# Fitting a minibinder to an EssD-like domain

The surface covered by this binder lies near the N-terminus of its target, a type VII secretion system protein with an EssD-like domain from Rathayibacter toxicus. It consists of a short β-strand, the loops on either side, and a neighbouring acidic loop from further along the chain. Every structure and binding outcome here is a computed prediction, and none comes from an experiment.

The target sequence is: MAGEFDYIYTTDANGFISRFHADELHLTERDERLRHNPNTPGKEPDDHAGHLAGDRFGGSPDLDNLVSQLKDVNLSKYKKIENEWARALDPKQPGGPKKVEVDVKITNDPATGRPIEFQVEYKIGEDYFKKTIPNS

The starting binder, 93 residues long, is: MKWRIVAFLRIIDPDGKRYVIVLAKNEKGRYLLLFVALDGPEIEFTRVKAKNAEEALEKGKRMKKNIEKEPTEEEIEEARRRAEELLRRYYGR

Structure prediction before any mutation:
Amino acid sequence: MAGEFDYIYTTDANGFISRFHADELHLTERDERLRHNPNTPGKEPDDHAGHLAGDRFGGSPDLDNLVSQLKDVNLSKYKKIENEWARALDPKQPGGPKKVEVDVKITNDPATGRPIEFQVEYKIGEDYFKKTIPNS
Amino acid sequence: MKWRIVAFLRIIDPDGKRYVIVLAKNEKGRYLLLFVALDGPEIEFTRVKAKNAEEALEKGKRMKKNIEKEPTEEEIEEARRRAEELLRRYYGR
Repeated sequence: MAGEFDYIYTTDANGFISRFHADELHLTERDERLRHNPNTPGKEPDDHAGHLAGDRFGGSPDLDNLVSQLKDVNLSKYKKIENEWARALDPKQPGGPKKVEVDVKITNDPATGRPIEFQVEYKIGEDYFKKTIPNS
Repeated sequence: MKWRIVAFLRIIDPDGKRYVIVLAKNEKGRYLLLFVALDGPEIEFTRVKAKNAEEALEKGKRMKKNIEKEPTEEEIEEARRRAEELLRRYYGR
């Protein structure tokens, strides 16, 4: 049974989402993808409404979990990291699934709320990782 | 989905930072905890599963490991204004 996930979000001084935190990331048990709100702050023509916690992790389809990401960031750079999380959580992996902790800090354009940069920190089991992804 | 504010609770974390917990509830009976910082501009928020407002607030208190106090009217007004703006921006409230 899919549980409700208590993912945590923080807004900056301008009211834009500046942090996503999961004490423990989970795989959703849903069979169906949720339709998400495409109207993220500061969205430019080549942006997607990108999930901070992807749909496969039970991430919200509301704007609290969505930011304006360049399509290449959404489809490649950020997604590659999400794939690492999904592989670690896969119950069929050798050694069984590992706990994944995630902390994403976002520097936003103060006028538009469009992310300038993502600092993605995560822990898989006992291993710590930090990736910086420019939104450019 | 409409969220309405149903409760307020003032807390102080172990570092002495002051917050007002603003508790919102939606049409499906789910709760949103908002930690509105009084000593800074940030709002931290999360959905919580709870049977009622009292349980939801108790979960919020445990998250901050807090010392509980009654909020002043000024603290409530500030937290309400900031929480309503956040709810409007992110949930269409």

Strand 4 of the binder pairs with the target's strand, with backbone hydrogen bonds from binder I43 to target T11 and from binder F45 to target Y9. The end of the binder's helix 2, R89 through Y91, rests on the target's loops around G15 and D64. Each mutant is compared with the parent, meaning the best design so far, and substitutions always refer to the binder.

## Strand 4 and the loop that follows it

We begin with K49H, and predicted binding holds. The lysine, in the loop after strand 4, only grazes target E4 and D6. Histidine forms a hydrogen bond to D6, and binder R47 picks up a contact with target G3. A polar contact at this margin may be worth little because water competes for both partners. The parent is unchanged.

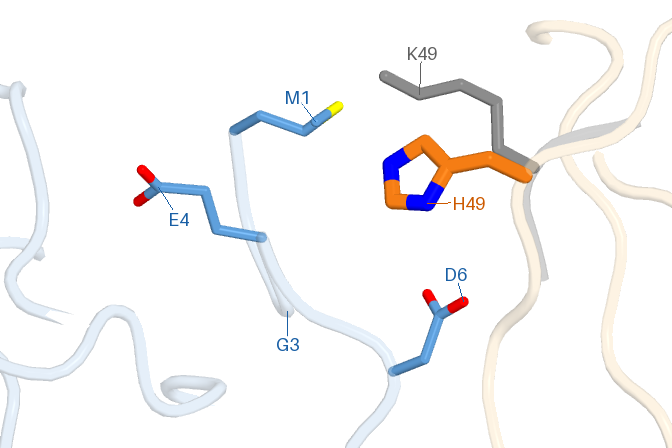
K49H is shown near target M1, G3, E4 and D6, with the old side chain in gray, the new one in orange and target residues in blue. Dashes in these pictures mark polar contacts in a single prediction; a bond that most other predictions lack is treated as absent in the text.

If we introduce E44K+T46A, the prediction is looser binding. Both residues belong to strand 4 and originally lie against target I8. The new lysine turns to target T10 and hydrogen bonds with it, but also comes close to the like charge of target R19. Alanine still touches I8 but has no hydroxyl to reach the backbone of target Y7. Either the repulsion or the missing bond could be responsible, and the pair is dropped.

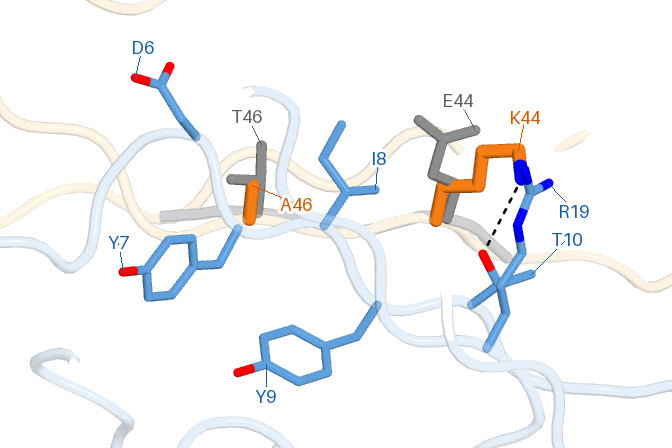
E44K+T46A is shown with target D6 through T10 and R19.

The predicted affinity of the R47Y mutant, set against the parent, comes out even. This strand 4 arginine forms salt bridges with target D62 and D64 and a hydrogen bond to target S60. Tyrosine gives these up, leaning on target D6 and bonding with it backbone to backbone, while binder L33, T46 and V48 settle against target F5. The new packing may offset the lost charge pairing. The parent keeps its arginine.

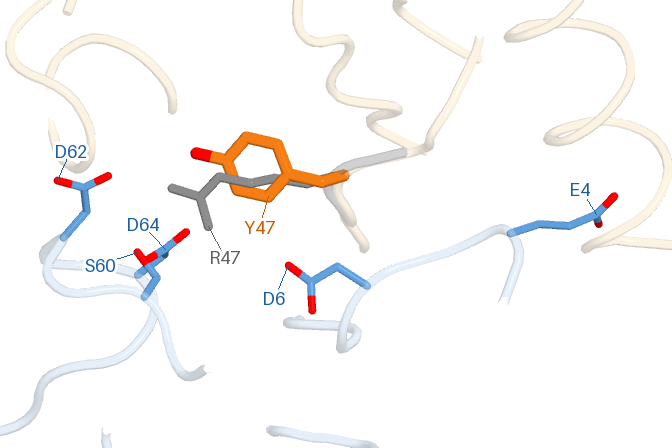
R47Y is shown among target E4, D6, S60, D62 and D64.

One would expect the T46S+I76K mutant to bind about as tightly as the parent. Serine retains the threonine's hydroxyl, its contact with target I8 and its bond to the backbone of target Y7, and also reaches the backbone of target D6. Position 76, in helix 2, makes no lasting contact as either residue. Elsewhere, binder R30 and R47 touch target M1 and G3, respectively, and binder Y90 slips off target D64. The chemistry at 46 is largely conserved, which may explain the tie, and neither substitution is kept.

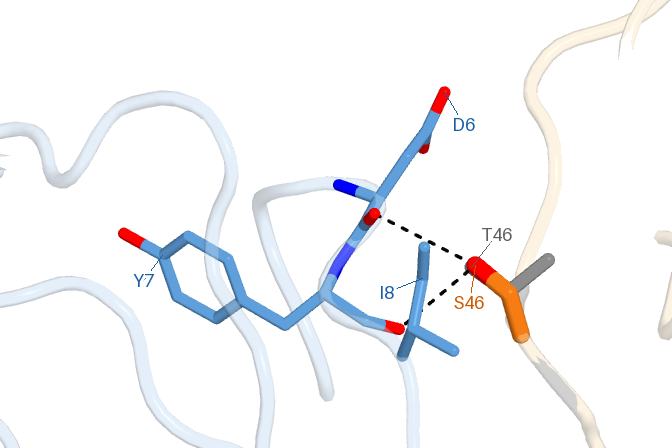
T46S is shown beside target D6, Y7 and I8.

If the binder takes on E44M, its engagement with the target is predicted to be enhanced. Glutamate at this strand 4 position holds a charged group near the hydrocarbon side chain of target I8. Methionine lies against the same residue and, being flexible and nonpolar, is plausibly a better partner for it. The neighbourhood also closes up: binder L33 and T46 meet target F5, and binder R47 makes a backbone hydrogen bond with target D6. Similar contacts appear with R47Y without a net gain, so the methionine itself probably matters. This mutant becomes the parent.

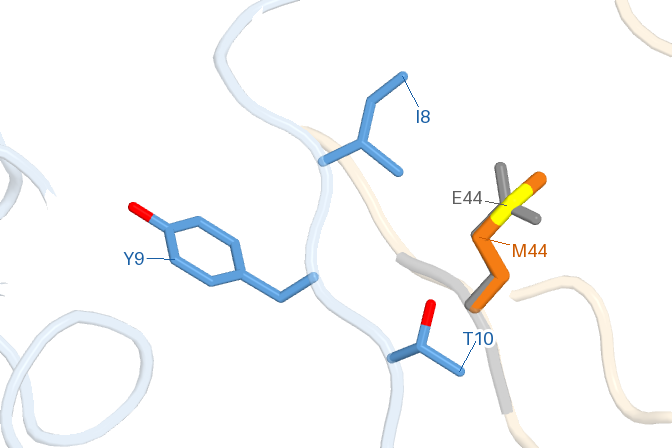
E44M is shown against target I8, Y9 and T10.

## Around the target's N-terminal loop

Next comes T46S+R62K, and predicted binding worsens. In this parent, binder T46 touches target F5 and I8 and bonds to the backbone of target D6 and Y7. Serine keeps only the I8 and Y7 interactions. In helix 1, binder R62 has a salt bridge to target E4 that lysine does not sustain. Binder K49 also leaves target M1, while binder R89 gains a contact with target G15. Serine was tolerated in the earlier parent, but the background has changed, so neither substitution can take the blame alone. Both are dropped.

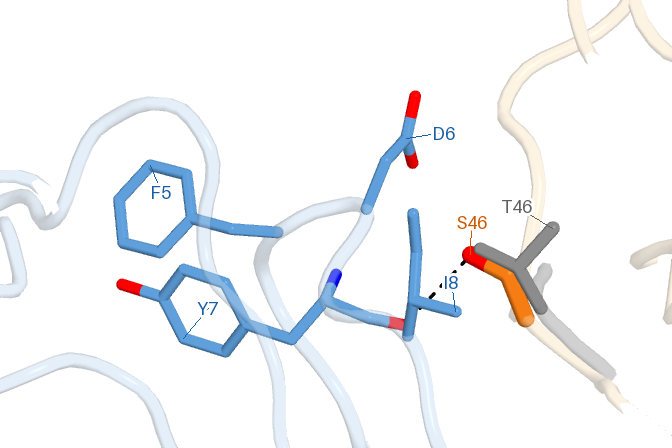
T46S is shown with target F5, D6, Y7 and I8.

With K49I+K59E, what the model shows is steady binding. Binder K49 rests on target M1, and isoleucine makes no stable contact in its place. Binder K59, in helix 1, lies on target E4 and F5, whereas glutamate sits near the like charge of target D6. Binder L33 and T46 come away from F5, and binder R47 loses its backbone bond to D6. The contacts look poorer and do not explain the tie, though this end of the target may simply be forgiving. The parent stays.

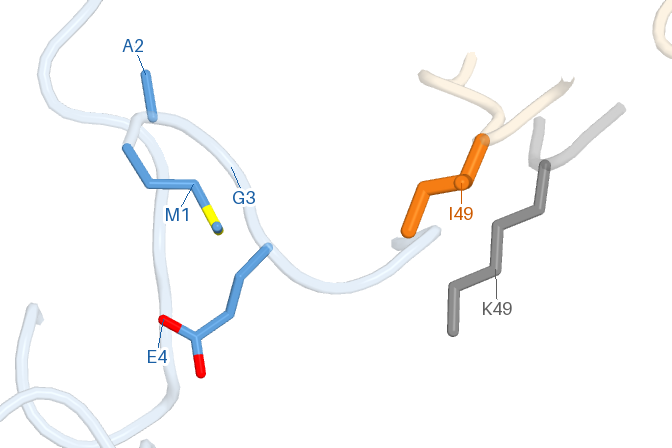
K49I is shown near target M1, A2, G3 and E4.

The computed affinity of the M63Q+L86R mutant comes out behind the parent's. Binder M63, in the loop after helix 1, spans target F5 and I8, but the more polar glutamine reaches only F5. In helix 2, L86 hardly meets target T11, while arginine lies against it and forms a hydrogen bond. Binder F45 and Y90 also gain contact with T11, and binder R89 shifts from target F16 toward G15. Uncovering I8 or bringing a charge in beside T11 could each carry a cost. The pair is set aside.

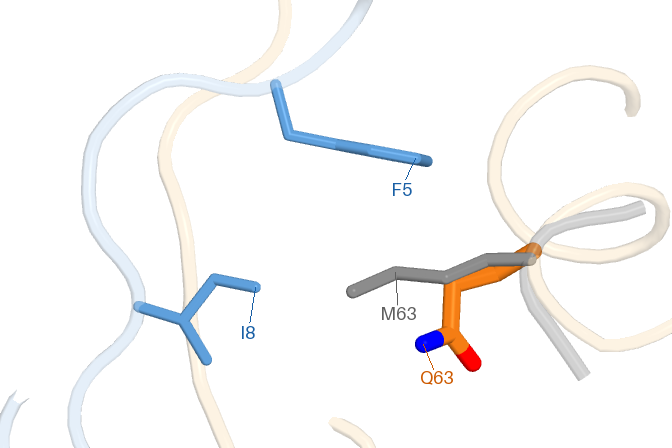
M63Q is shown beside target F5 and I8.

## The paired strands, helix 2 and the scaffold behind them

One would expect I43D+Y90L to bind the target more weakly than the parent does. Aspartate preserves the hydrogen bonds from position 43 to target T11, since these use the binder's backbone, although it is a poorer strand former than isoleucine. Binder Y90, in helix 2, bonds to the backbone of target G15 and I17 and nestles against target I17, L63 and D64. Leucine is shorter, has no hydroxyl and keeps only D64. Binder E42 gains a contact with target D12, while binder T46 and K49 lose target F5 and M1, respectively. Losing the tyrosine is a plausible cause, though it is not tested alone. Neither substitution is kept.

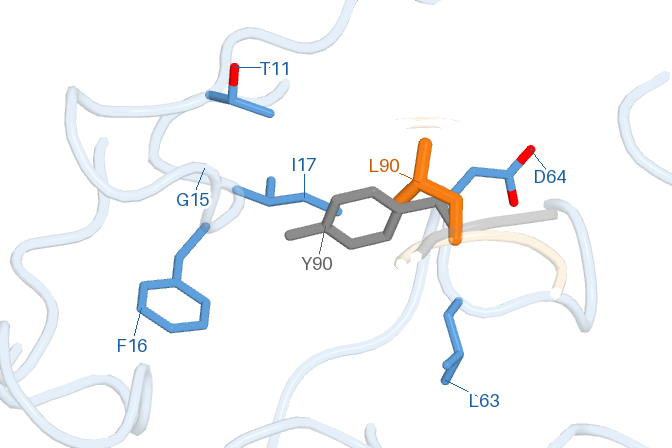
Y90L is shown among target T11, G15, F16, I17, L63 and D64.

Should the binder take on R4K+K25E, its computed engagement with the target is enhanced. These positions lie in binder strands 1 and 2, and neither has a lasting contact with the target before or after, so the interface offers no explanation. The pair lowers the binder's positive charge and might favor its own sheet, but that is conjecture. Both substitutions join E44M in the new parent.

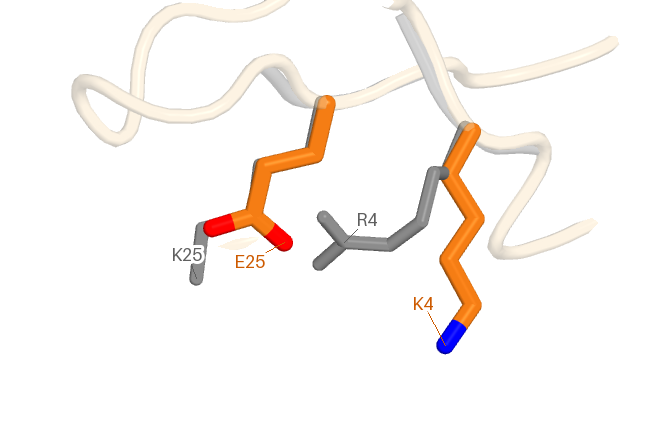
R4K+K25E is shown, with no target residue near enough to draw.

For T46V+K69L, predicted binding holds. Valine has the shape of threonine without the hydroxyl, so position 46 loses its bonds to the target backbone yet lies against target F5, D6 and I8. Position 69, in strand 5, stays clear of the target. Binder R47 bonds to target S60, and binder L33 leaves F5. The tie suggests that good packing at 46 can stand in for the hydrogen bonds. The parent is retained.

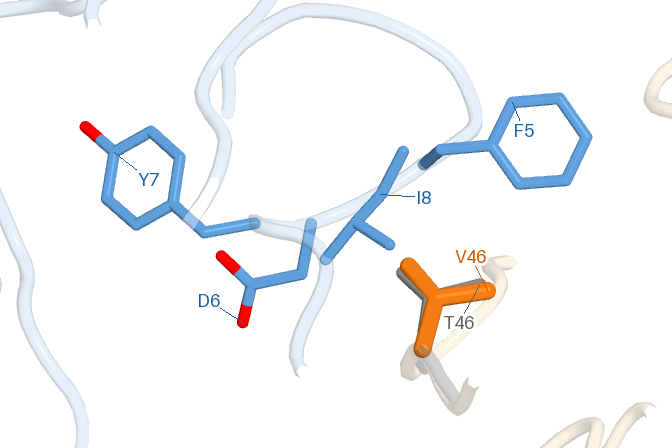
T46V is shown against target F5, D6, Y7 and I8.

If we introduce F45W, we see looser binding in the model. Binder F45, in the middle of strand 4, fits against target Y9, I17 and D64. Tryptophan keeps those contacts and the backbone pairing with Y9, and also extends to target T10 and T11. Touching more of the target is no guarantee of a better fit, and the larger ring may crowd a space that suits phenylalanine. F45 stays.

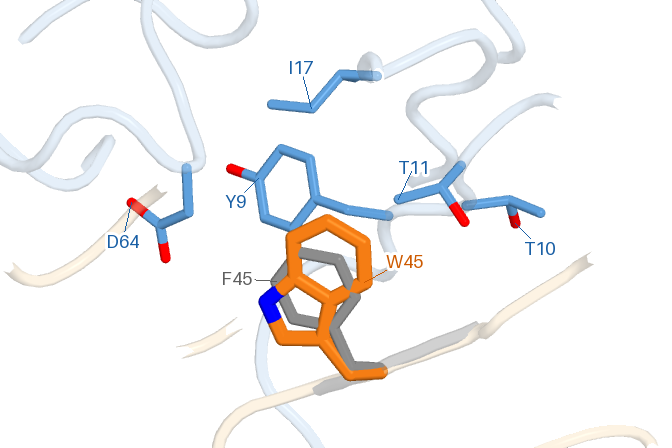
F45W is shown among target Y9, T10, T11, I17 and D64.

Against the parent, the predicted affinity of F45L+Y90R comes out behind. Leucine still pairs with and touches target Y9 but falls short of target I17 and D64. Arginine at 90 keeps the bond to the backbone of target G15 and lies on target F16 and L63, yet it too lets go of I17. Binder R89 loses its hold on G15 and F16, while binder R47 bonds to target S60. Removing both aromatic rings from I17 is a likely cause, though their shares cannot be separated. The mutant is discarded.

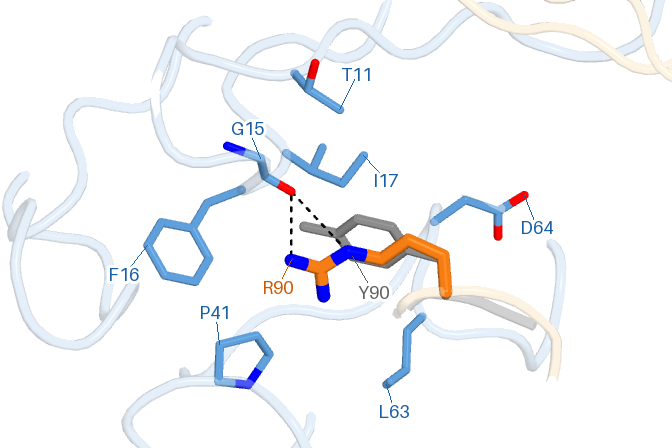
Y90R is shown with target T11, G15, F16, I17, P41, L63 and D64.

One would expect the E85R mutant to bind about as tightly as the parent. This helix 2 position makes no persistent contact with the target as either glutamate or arginine, which probably explains why its charge can be reversed. The substitution is not adopted.

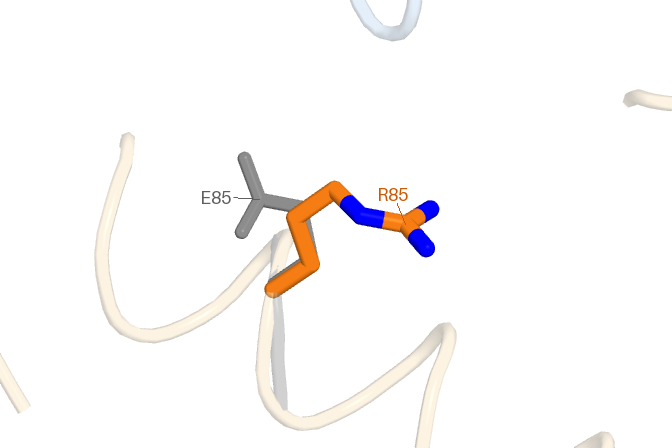
E85R is shown, with no target residue within drawing range.

If the binder takes on F45M+V48K, its engagement with the target will likely be impaired. Methionine keeps the pairing with target Y9 and touches Y9 and T11, but loses target I17 and D64. In the loop after strand 4, V48 lies on target F5, and lysine trades this for a salt bridge to target D6. Binder L33 and T46 also leave F5, and T46 loses its bond to the D6 backbone. New hydrogen bonds from binder R47 to target S60 and from binder Y90 to the backbone of target L63 accompany these losses. The polar gains apparently fail to repay the lost packing, and the parent stands.

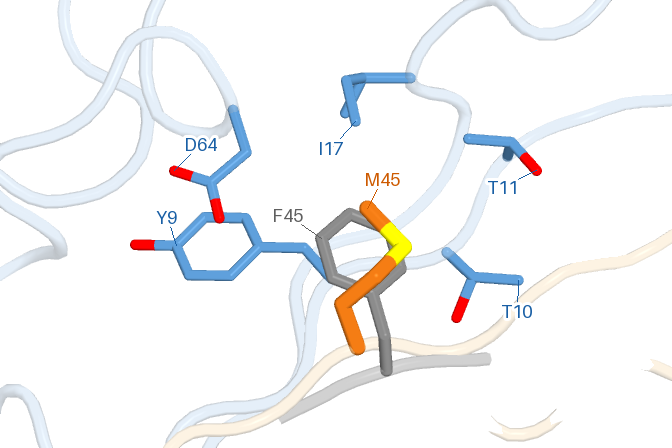
F45M is shown among target Y9, T10, T11, I17 and D64.

We turn to L9A+K69L, and predicted binding improves. Neither binder position, in strands 1 and 5, holds a contact with the target before or after. The only interface change is the loss of the salt bridge from binder R62 to target E4, which does not account for the gain but suggests that this bridge is dispensable. K69L brought no gain alongside T46V, so L9A may matter, although it is never tested alone. Both substitutions are carried forward.

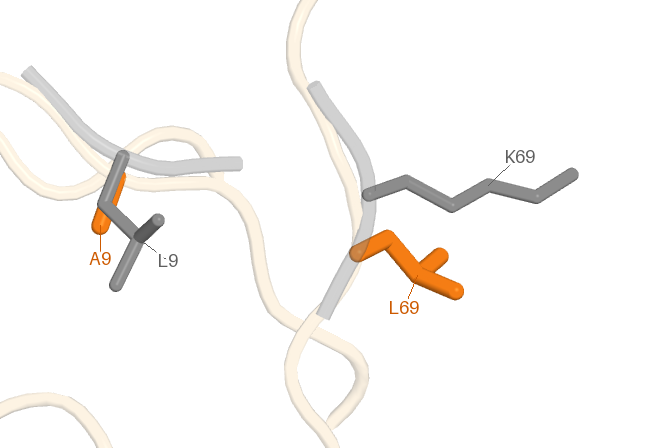
L9A+K69L is shown, with no target residue close enough to appear.

## The interface as a whole

The best design combines R4K, L9A, K25E, E44M and K69L. It is predicted to bind far better than the starting binder, and its interface is modelled with confidence.

Its sequence is: MKWKIVAFARIIDPDGKRYVIVLAENEKGRYLLLFVALDGPEIMFTRVKAKNAEEALEKGKRMKKNIELEPTEEEIEEARRRAEELLRRYYGR

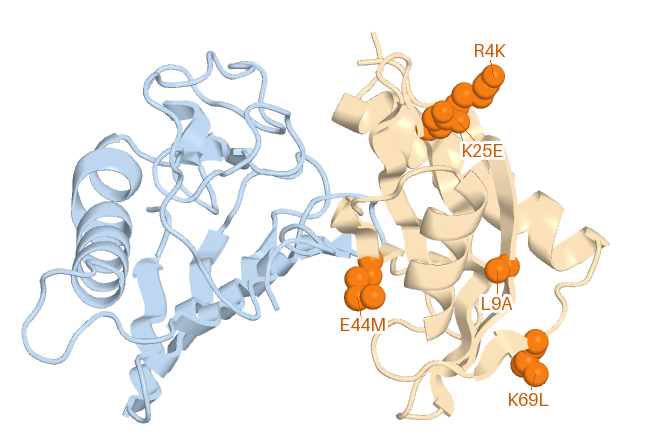
The whole final complex is shown with the target in pale blue, the binder in pale orange and the side chains that differ from the start as orange spheres.

The predictions favor a binder that pairs its strand with the target's, through the backbones of binder 43, 45, 47 and 49, and covers the nonpolar residues alongside. Methionine at 44 suits target I8 better than glutamate does, and binder L33, V48 and M63 gather around target F5. Position 46 does well with threonine and appears to accept valine. Near target I17, the preferred side chains are phenylalanine at 45 and tyrosine at 90, whose hydroxyl can reach the target backbone. Binder R89 and Y91 complete this side with hydrogen bonds to the target's loops.

Charge pairing at the rim seems more negotiable, since positions 47, 49 and 59 accept quite different residues. Substitutions away from the interface can also help, for reasons the contacts do not reveal. The predictions argue against enlarging F45 and, less directly because the evidence comes from paired substitutions, against shrinking it, replacing Y90, placing a positive charge at 44 near target R19, or making 48 and 63 polar.